A phenylalanine set in a glycine-rich loop is the landmark of this site on a bacterial CHRD domain-containing protein. The site is mostly loops, and the binder is a 63-residue miniprotein that lays two helices across them.

Target: MRIPMAAGLVISSLTLAACGGGRSVEINPQEEMVGTRWNATLATPAELVGATQVRGTGWMVAADQDSDETRAQVTIMNAVPGGEHPWHVHVGRCGNDQGIFGPPEAYDPLSVGGNGQAESTAELPVPVPTSGQYSINVHASPNNMGTIVACGNLAPPSR

Starting binder: NELKRLKKYIRFLYKLATFVIDIYEKNKDSMSSEQKERFERIIKIMFKYIQEKLKEYSKLKAQ

Co-folded model of the target and the binder:
């Protein structure tokens, strides 16, 4: 079986790295959304260091072209399998959050799978923000909303 | 129409809340405990009102 034979395919792939100029591939929706979305990296708050180390990512964007609604998503890892974690976008930064962005019932809890991961998407009937400070908070359980096991500040869109 | 006006009003309320929070965060270090408590109470009232308007929106949308 030939890895040197596959070198020709690799060279073809590298040659195509310059092809972005010839027949430009149509912009995929994910690349266009990067310039218009708020992004967060989630980590366990300092108060809980040593107790848990949940990590994650999240984002929020305009759910439609008119910016009439917001779509928010959070993904966590290194969580305890079988865990149920409510989550929200909050107004304010981690440690200083003040209130929930959108209706709380729009946020389905994170249900952690066997691999320690979970993902949830919320559709919010509020236009995506253009200013202010926001964070994603992941709560310990439905019966312990006061404990935050992961939080990340939402960075505003660049440009 | 009433639904679109309410959605725009809710957006305005969030902008107002973020403005109040920004003032609070910028001046927090120079505030007494009593002043901080008053500011936080005002912010809680604002979010309670926002949630009431979101419930009104949900009811109107369901009609």
């Amino acid at each position: 079986m030939r890895i040197p034979m596959a070198a020709g395919l690799v060279i073809s792939s590298l040659t195509l790295a310059a092809c972005g100029g010839g027949r430009s591939v149509e912009i995929n929706p994910q690349e266009e959304m990067v310039g218009t979305r708020w992004n967060a990296t989630l980590a366990t708050p300092a108060e809980l260091v040593g107790a848990t180390q949940v990590r994650g990512t999240g984002w929020m964007v305009a759910a439609d072209q008119d910016s009439d609604e917001t779509r928010a998503q959070v993904t966590i890892m290194n969580a305890v399998p079988g865990g149920e974690h409510p989550w929200h976008v909050h107004v304010g930064r981690c440690g200083n959050d003040q209130g929930i962005f959108g209706p709380p019932e729009a946020y389905d809890p994170l249900s952690v799978g066997g691999n320690g991961q979970a993902e949830s998407t919320a559709e919010l009937p509020v236009p995506v923000p253009t200013s202010g400070q926001y964070s994603i908070n992941v709560h310990a359980s439905p019966n312990n909303m006061g404990t935050i096991v992961a939080c990340g500040n939402l960075a505003p869109p660049s440009r | 129409n009433e639904l679109k006006r309410l959605k725009k009003y809710i957006r305005f309320l969030y902008k107002l809340a973020t403005f109040v929070i920004d003032i609070y965060e910028k001046n927090k270090d120079s505030m007494s405990s009593e002043q901080k408590e008053r500011f936080e109470r005002i912010i809680k009232i604002m979010f309670k009102y926002i949630q009431e308007k979101l419930k009104e929106y949900s009811k109107l949308k369901a009609q």

All structures and binding effects here come from computational prediction, and none has been measured. Each candidate makes one mutation in the template, the best binder so far.

## Tyr14→Leu

With Tyr14→Leu, predicted binding weakens sharply. On the binder's first helix, Tyr14 rests against the target's Val91, Phe101 and Val126 and hydrogen-bonds to the backbone of Ile100 and Gly102. The variant cannot be placed reliably on the target. Leucine is hydrophobic but lacks both ring and hydroxyl, so either loss could be responsible.

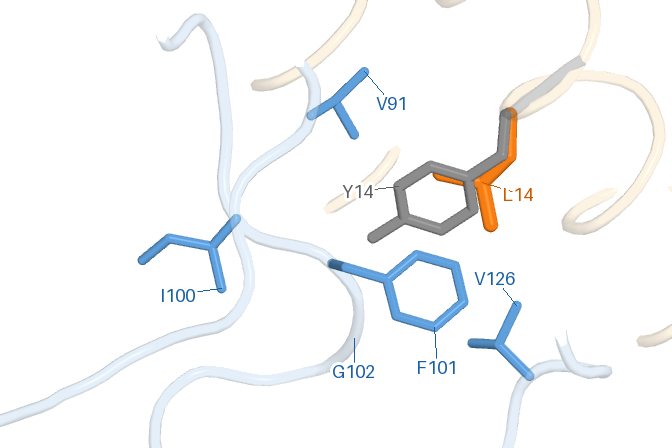
Tyr14→Leu overlaid on the template pose near Val91, Phe101 and Val126, with the old side chain gray, the new one orange and target residues blue. The close-ups each come from a single predicted structure, whose polar contacts are dashed; the text counts only contacts that most of the models share.

## Phe47→Tyr

The binder bearing Phe47→Tyr is predicted to engage the target far less tightly than the template does. Phe47, on the second helix, covers the target's Val91, Gln98 and Gly99. With tyrosine no dependable pose emerges, perhaps because the added hydroxyl has neither room nor a partner there.

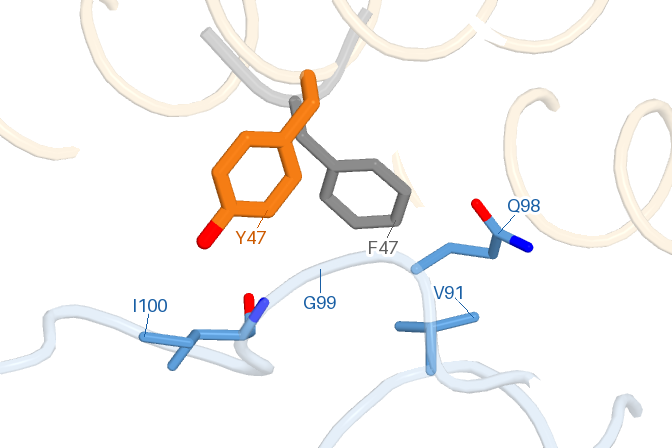
Phe47→Tyr overlaid on the template pose near Val91, Gln98 and Gly99.

## Gln51→His

Engineered into the template, Gln51→His greatly loosens modelled binding. Gln51, on the second helix, hydrogen-bonds to the backbone of the target's Gly102, whereas histidine only grazes Ile100. Elsewhere, binder Lys61 gains a salt bridge to target Glu69, and binder Lys7 leaves target Pro125. The rigid ring apparently cannot stand in for glutamine's flexible amide.

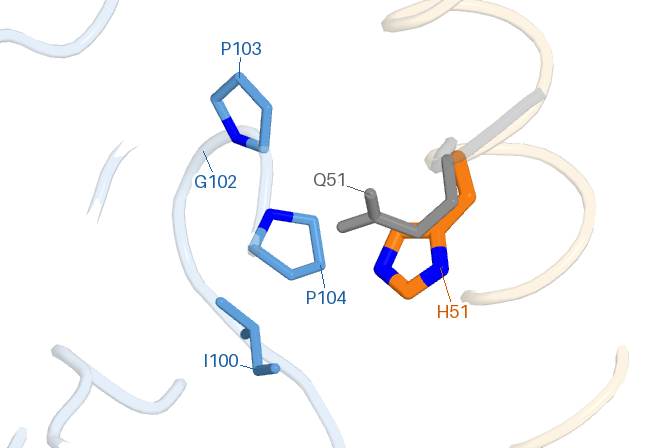
Gln51→His beside Ile100 and Gly102.

## Tyr24→Ser

Relative to the template, Tyr24→Ser is predicted to bind much worse. Tyr24, on the first helix, only brushes the target's Gln98, and serine makes no lasting contact. Yet other binder residues lose their partners: Ile21 leaves Val91, Ile43 leaves Gln98, and Lys28 drops its hydrogen bond to Asn96. The ring may brace this end of the binder.

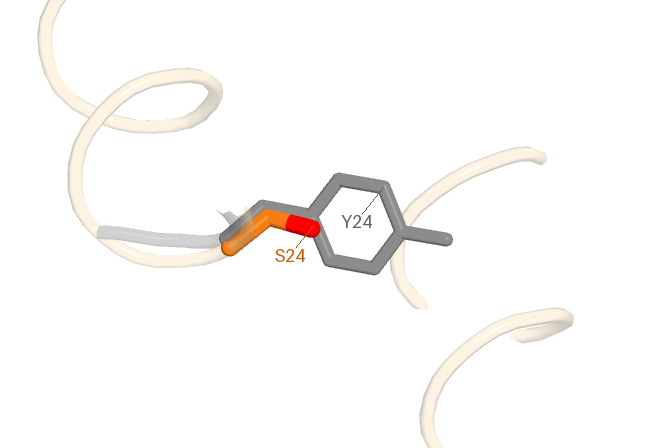
Tyr24→Ser, with the template overlaid on the new pose and no target residue near enough to draw.

## Lys61→Gln

The Lys61→Gln variant is, by prediction, much the weaker binder. Lys61, near the end of the second helix, only just reaches the target's Glu69, yet with glutamine the placement of the binder becomes uncertain. Lost charge attraction may contribute, but so faint a contact hardly explains the result.

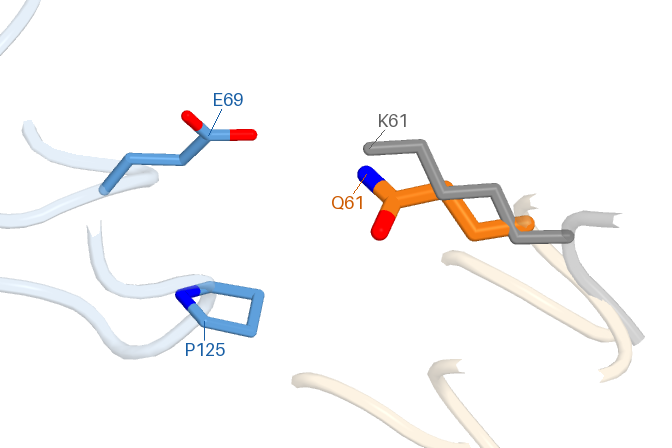
Lys61→Gln overlaid on the template pose near Glu69 and Pro125.

## Ile21→Val

Ile21→Val, applied to the template, yields a far looser binder in the model. From the first helix, Ile21 leans on the target's Val91 and Gln98. Valine is just one carbon smaller, but the variant finds no convincing pose, which suggests that isoleucine's full reach is needed.

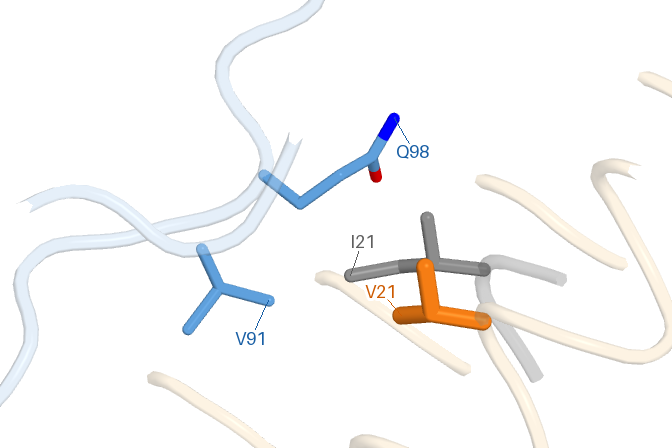
Ile21→Val beside Val91 and Gln98.

## Phe47→Leu

With Phe47→Leu, computed binding falls steeply. The ring that lay over the target's Val91, Gln98 and Gly99 is gone, and the complex is no longer well defined. Glycine lets a flat ring approach the backbone closely, which branched leucine probably cannot imitate. Taken with tyrosine, this suggests a preference for a plain aromatic ring.

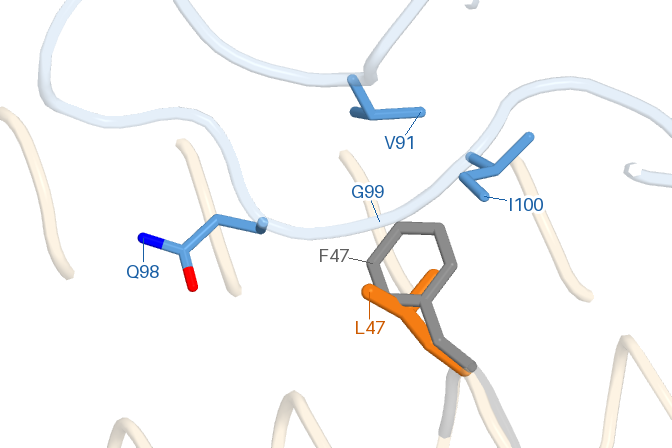
Phe47→Leu overlaid on the template pose near Val91, Gln98 and Gly99.

## Glu25→Ser

The binder bearing Glu25→Ser is expected to hold the target much less tightly than the template does. Glu25, late in the first helix, lies against the target's Asn96, and the serine variant has no trustworthy pose. Serine may be too short to bridge the gap, and it also favors helix less.

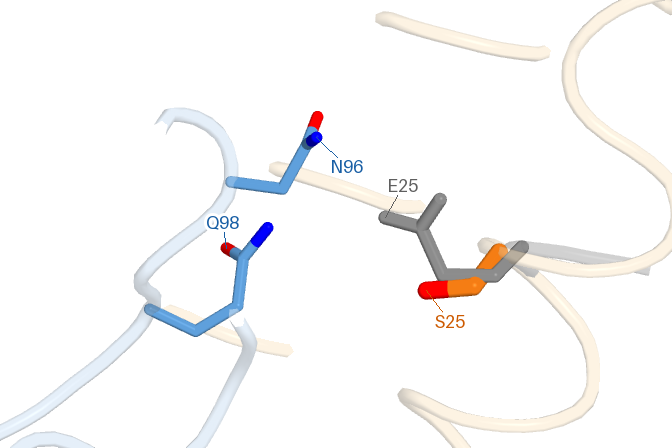
Glu25→Ser overlaid on the template pose near Asn96 and Gln98.

## Gln51→Val

Introducing Gln51→Val markedly loosens predicted binding. Valine's side chain cannot make glutamine's hydrogen bond to the target's Gly102 backbone, and the binder's position is left unresolved. As with histidine, losing that bond is the likely cost.

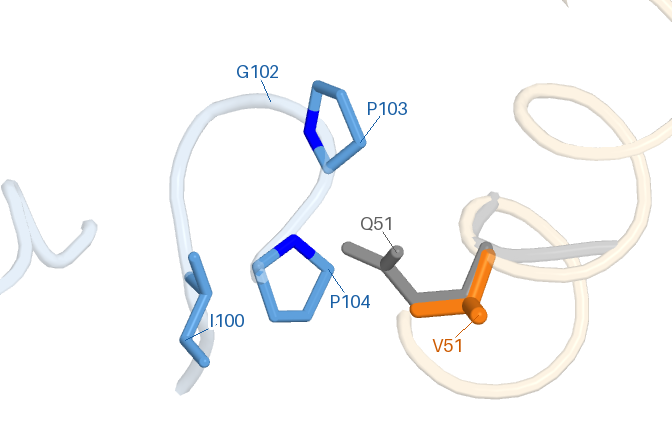
Gln51→Val overlaid on the template pose near Ile100 and Gly102.

## Ile10→Tyr

Compared with the template, Ile10→Tyr is modelled as binding far worse. Ile10, on the first helix, makes only glancing contact with the target's Val126, and tyrosine leaves no credible arrangement of the complex. The ring might crowd the interface or the binder's own core, but the contacts do not tell us.

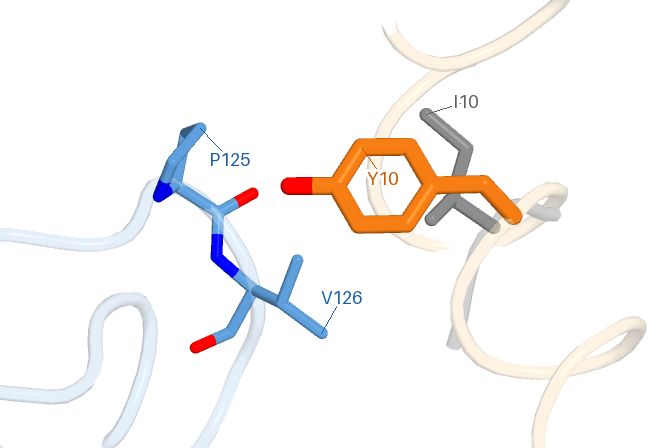
Ile10→Tyr overlaid on the template pose near Pro125 and Val126.

## Tyr14→Phe

Built from the template, the Tyr14→Phe variant is predicted to be weaker by a wide margin. Phenylalanine keeps the ring that meets the target's Val91, Phe101 and Val126, but the pose still becomes unreliable. Only the hydroxyl is missing, so its hydrogen bonds to the Ile100 and Gly102 backbone look essential. That would also account for the leucine result.

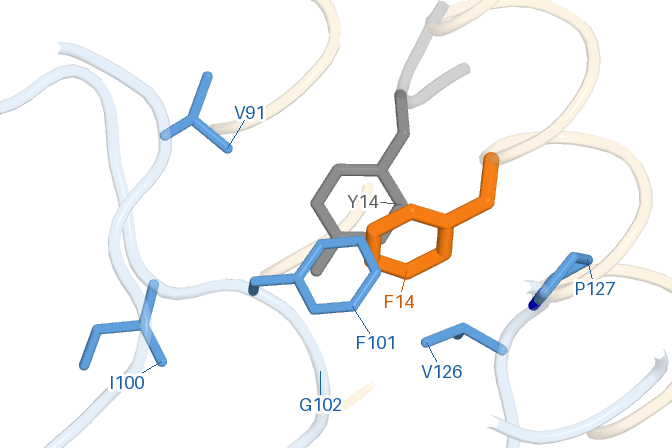
Tyr14→Phe among Val91, Ile100, Phe101, Gly102 and Val126.

## Leu54→Ile

Leu54→Ile yields a tighter binder in the prediction. On the second helix, leucine touches the target's Gly102 and Pro103; isoleucine keeps both and adds Val126. Binder Lys7 trades Glu69 and Pro125 for Pro127 and a hydrogen bond to the Asp66 backbone, binder Ile10 gains Pro127, and binder Tyr14 loses Val126. The different branching seems to fit better between the two target loops, though the rearrangements may contribute. This candidate becomes the template.

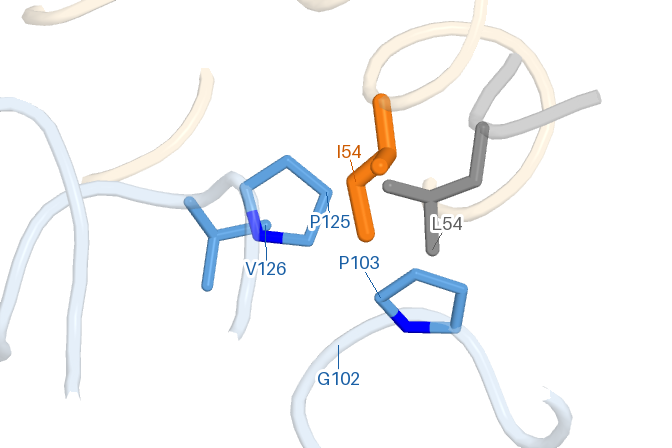
Leu54→Ile beside Gly102, Pro103 and Val126.

## Thr18→Val

With Thr18→Val, modelled binding drops severely. In the current template, Thr18 on the first helix nestles against the target's Val91, Gly132, Gln133 and Tyr134. Valine has nearly the same shape, with a methyl replacing the hydroxyl, yet gives no settled pose. This spot seems to want a polar group.

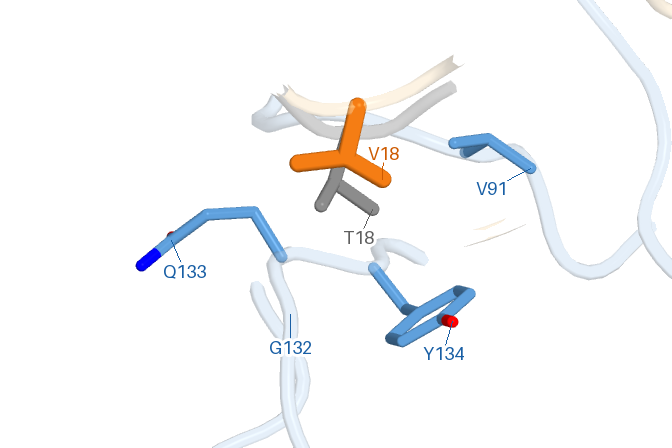
Thr18→Val overlaid on the template pose near Val91, Gly132, Gln133 and Tyr134.

## Thr18→Asn

The binder bearing Thr18→Asn is predicted to engage the target more tightly than the template does. Asparagine still touches the target's Val91 and Gly132, and where threonine simply made contact, it hydrogen-bonds to the Gln133 backbone and to Tyr134. Its amide can both donate and accept, plausibly satisfying polar groups that valine could not. The mutation joins Ile54 in the template.

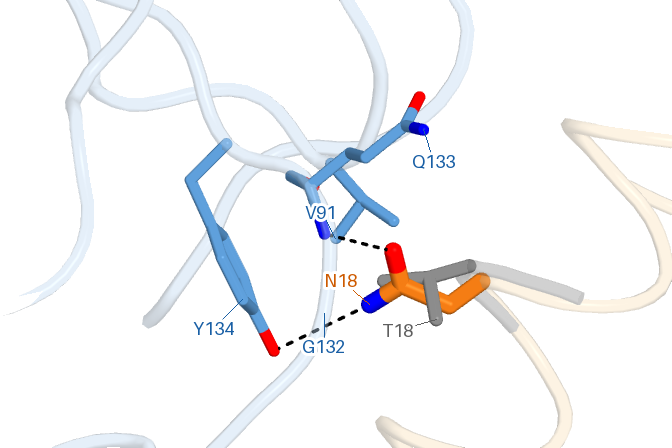
Thr18→Asn beside Val91, Gly132, Gln133 and Tyr134.

## Glu25→Ser with Asn18 and Ile54

Engineered into this newer template, Glu25→Ser greatly loosens computed binding. Here Glu25 both touches and hydrogen-bonds to the target's Asn96. Serine holds no consistent contact, and the binder shifts on the target. Both backgrounds suggest that a longer side chain helps locate this end of the helix.

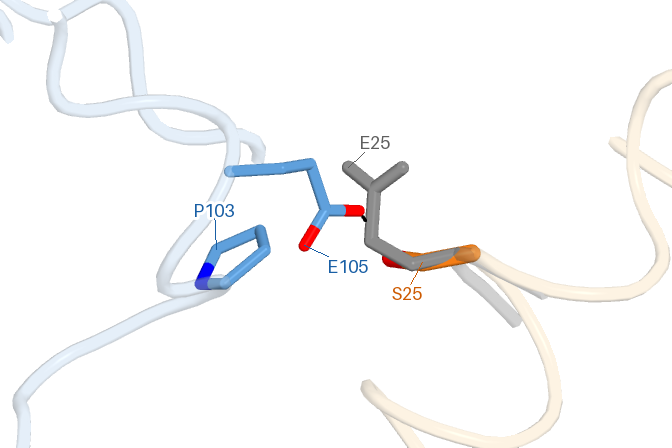
Glu25→Ser near Pro103 and Glu105, with the template overlaid on the new pose.

## Gln51→Arg

Relative to the template, Gln51→Arg is expected to bind much worse. Arginine gives up the hydrogen bond to the target's Gly102 backbone and lies against Pro104 instead, while binder Glu25 loses its packing against target Asn96. Like histidine and valine, it apparently cannot present a polar group where glutamine does.

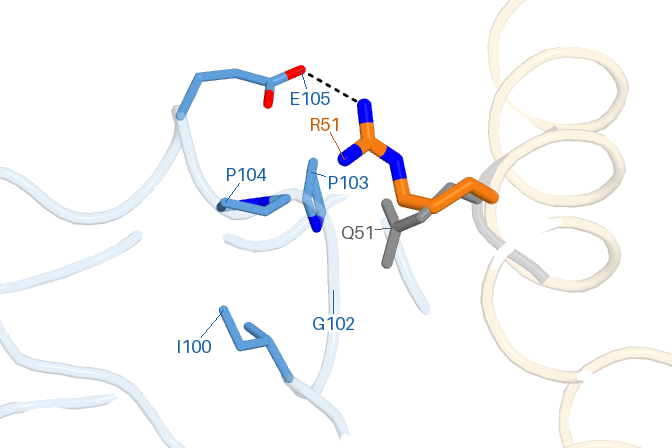
Gln51→Arg beside Gly102, Pro103 and Pro104.

## Ile54→Phe

The Ile54→Phe variant is the stronger binder by prediction. Phenylalanine keeps the target's Gly102, Pro103 and Val126 and extends to Pro125. The pose shifts: binder Lys7 leaves Asp66 and Pro127 to regain Pro125 and its Glu69 salt bridge, binder Ile10 settles against Val126, and binder Asn18 leaves Val91. Rings pack well against prolines, and the series from leucine through isoleucine to phenylalanine suggests that spanning both loops more fully pays. Phe54 is carried into the template.

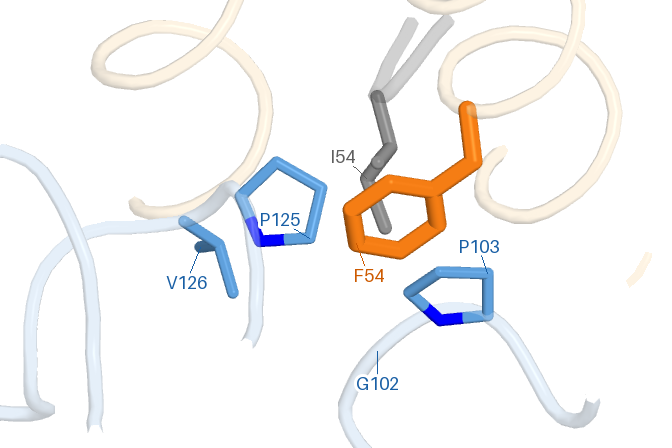
Ile54→Phe among Gly102, Pro103, Pro125 and Val126.

## Lys8→Val

Lys8→Val yields a binder predicted to be about equivalent to the template. Early in the first helix, lysine and valine alike merely skim the target's Pro127, so neither charge nor length seems to matter much here. The template keeps Lys8.

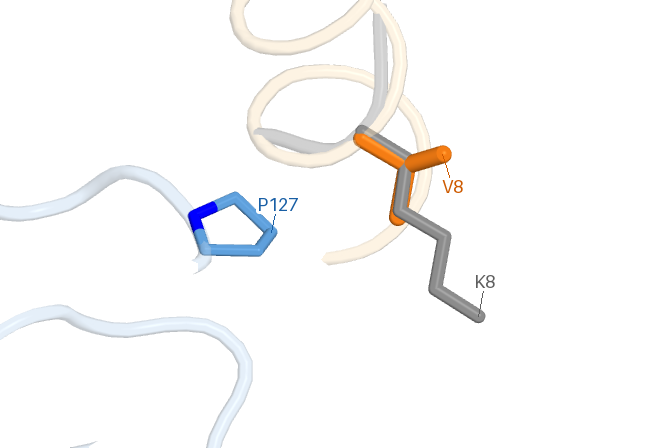
Lys8→Val near Pro127, with the template overlaid on the new pose.

## What the target wants

The best design carries Thr18→Asn and Leu54→Phe. It is predicted to bind far better than the starting binder, with a confidently modelled interface.

Final binder: NELKRLKKYIRFLYKLANFVIDIYEKNKDSMSSEQKERFERIIKIMFKYIQEKFKEYSKLKAQ

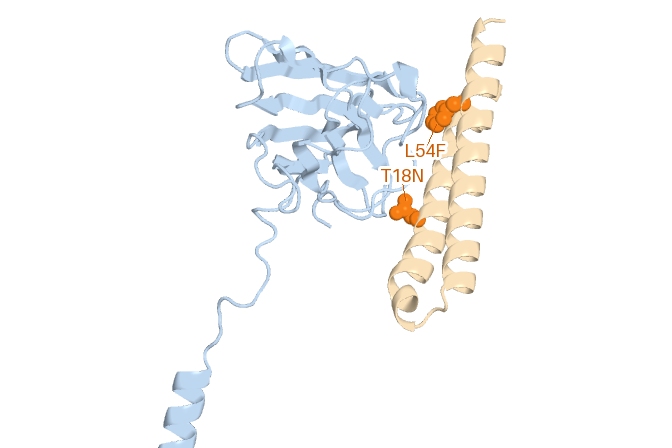
The final complex, with the target pale blue, the binder pale orange and the side chains of Asn18 and Phe54 as orange spheres.

The predictions favor a binder that pairs hydrophobic packing with hydrogen bonds to the target's loop backbone. Binder position 14 wants tyrosine, its ring against Phe101 and its hydroxyl at Ile100 and Gly102. Position 51 wants glutamine for Gly102, and position 18 does best with asparagine for Gln133 and Tyr134. Phenylalanine is favored at 47, over Val91 and Gly99, and at 54, between Pro103 and Pro125, while position 21 prefers isoleucine against Gln98.

At the rim of the final model, binder Lys7 forms salt bridges with target Asp68 and Glu69, Arg11 hydrogen-bonds to the target's Val128 backbone, and Tyr57 rests on target Pro125, though none of these binder residues was varied.

The predictions argue against removing polar groups at binder positions 14, 18 and 51, adding a hydroxyl at 47, shrinking 21 or 47, or putting tyrosine at 10. They also favor keeping Tyr24, Glu25 and Lys61 despite their modest contacts. Of the binder positions tested, only 8 appears indifferent to its substitution.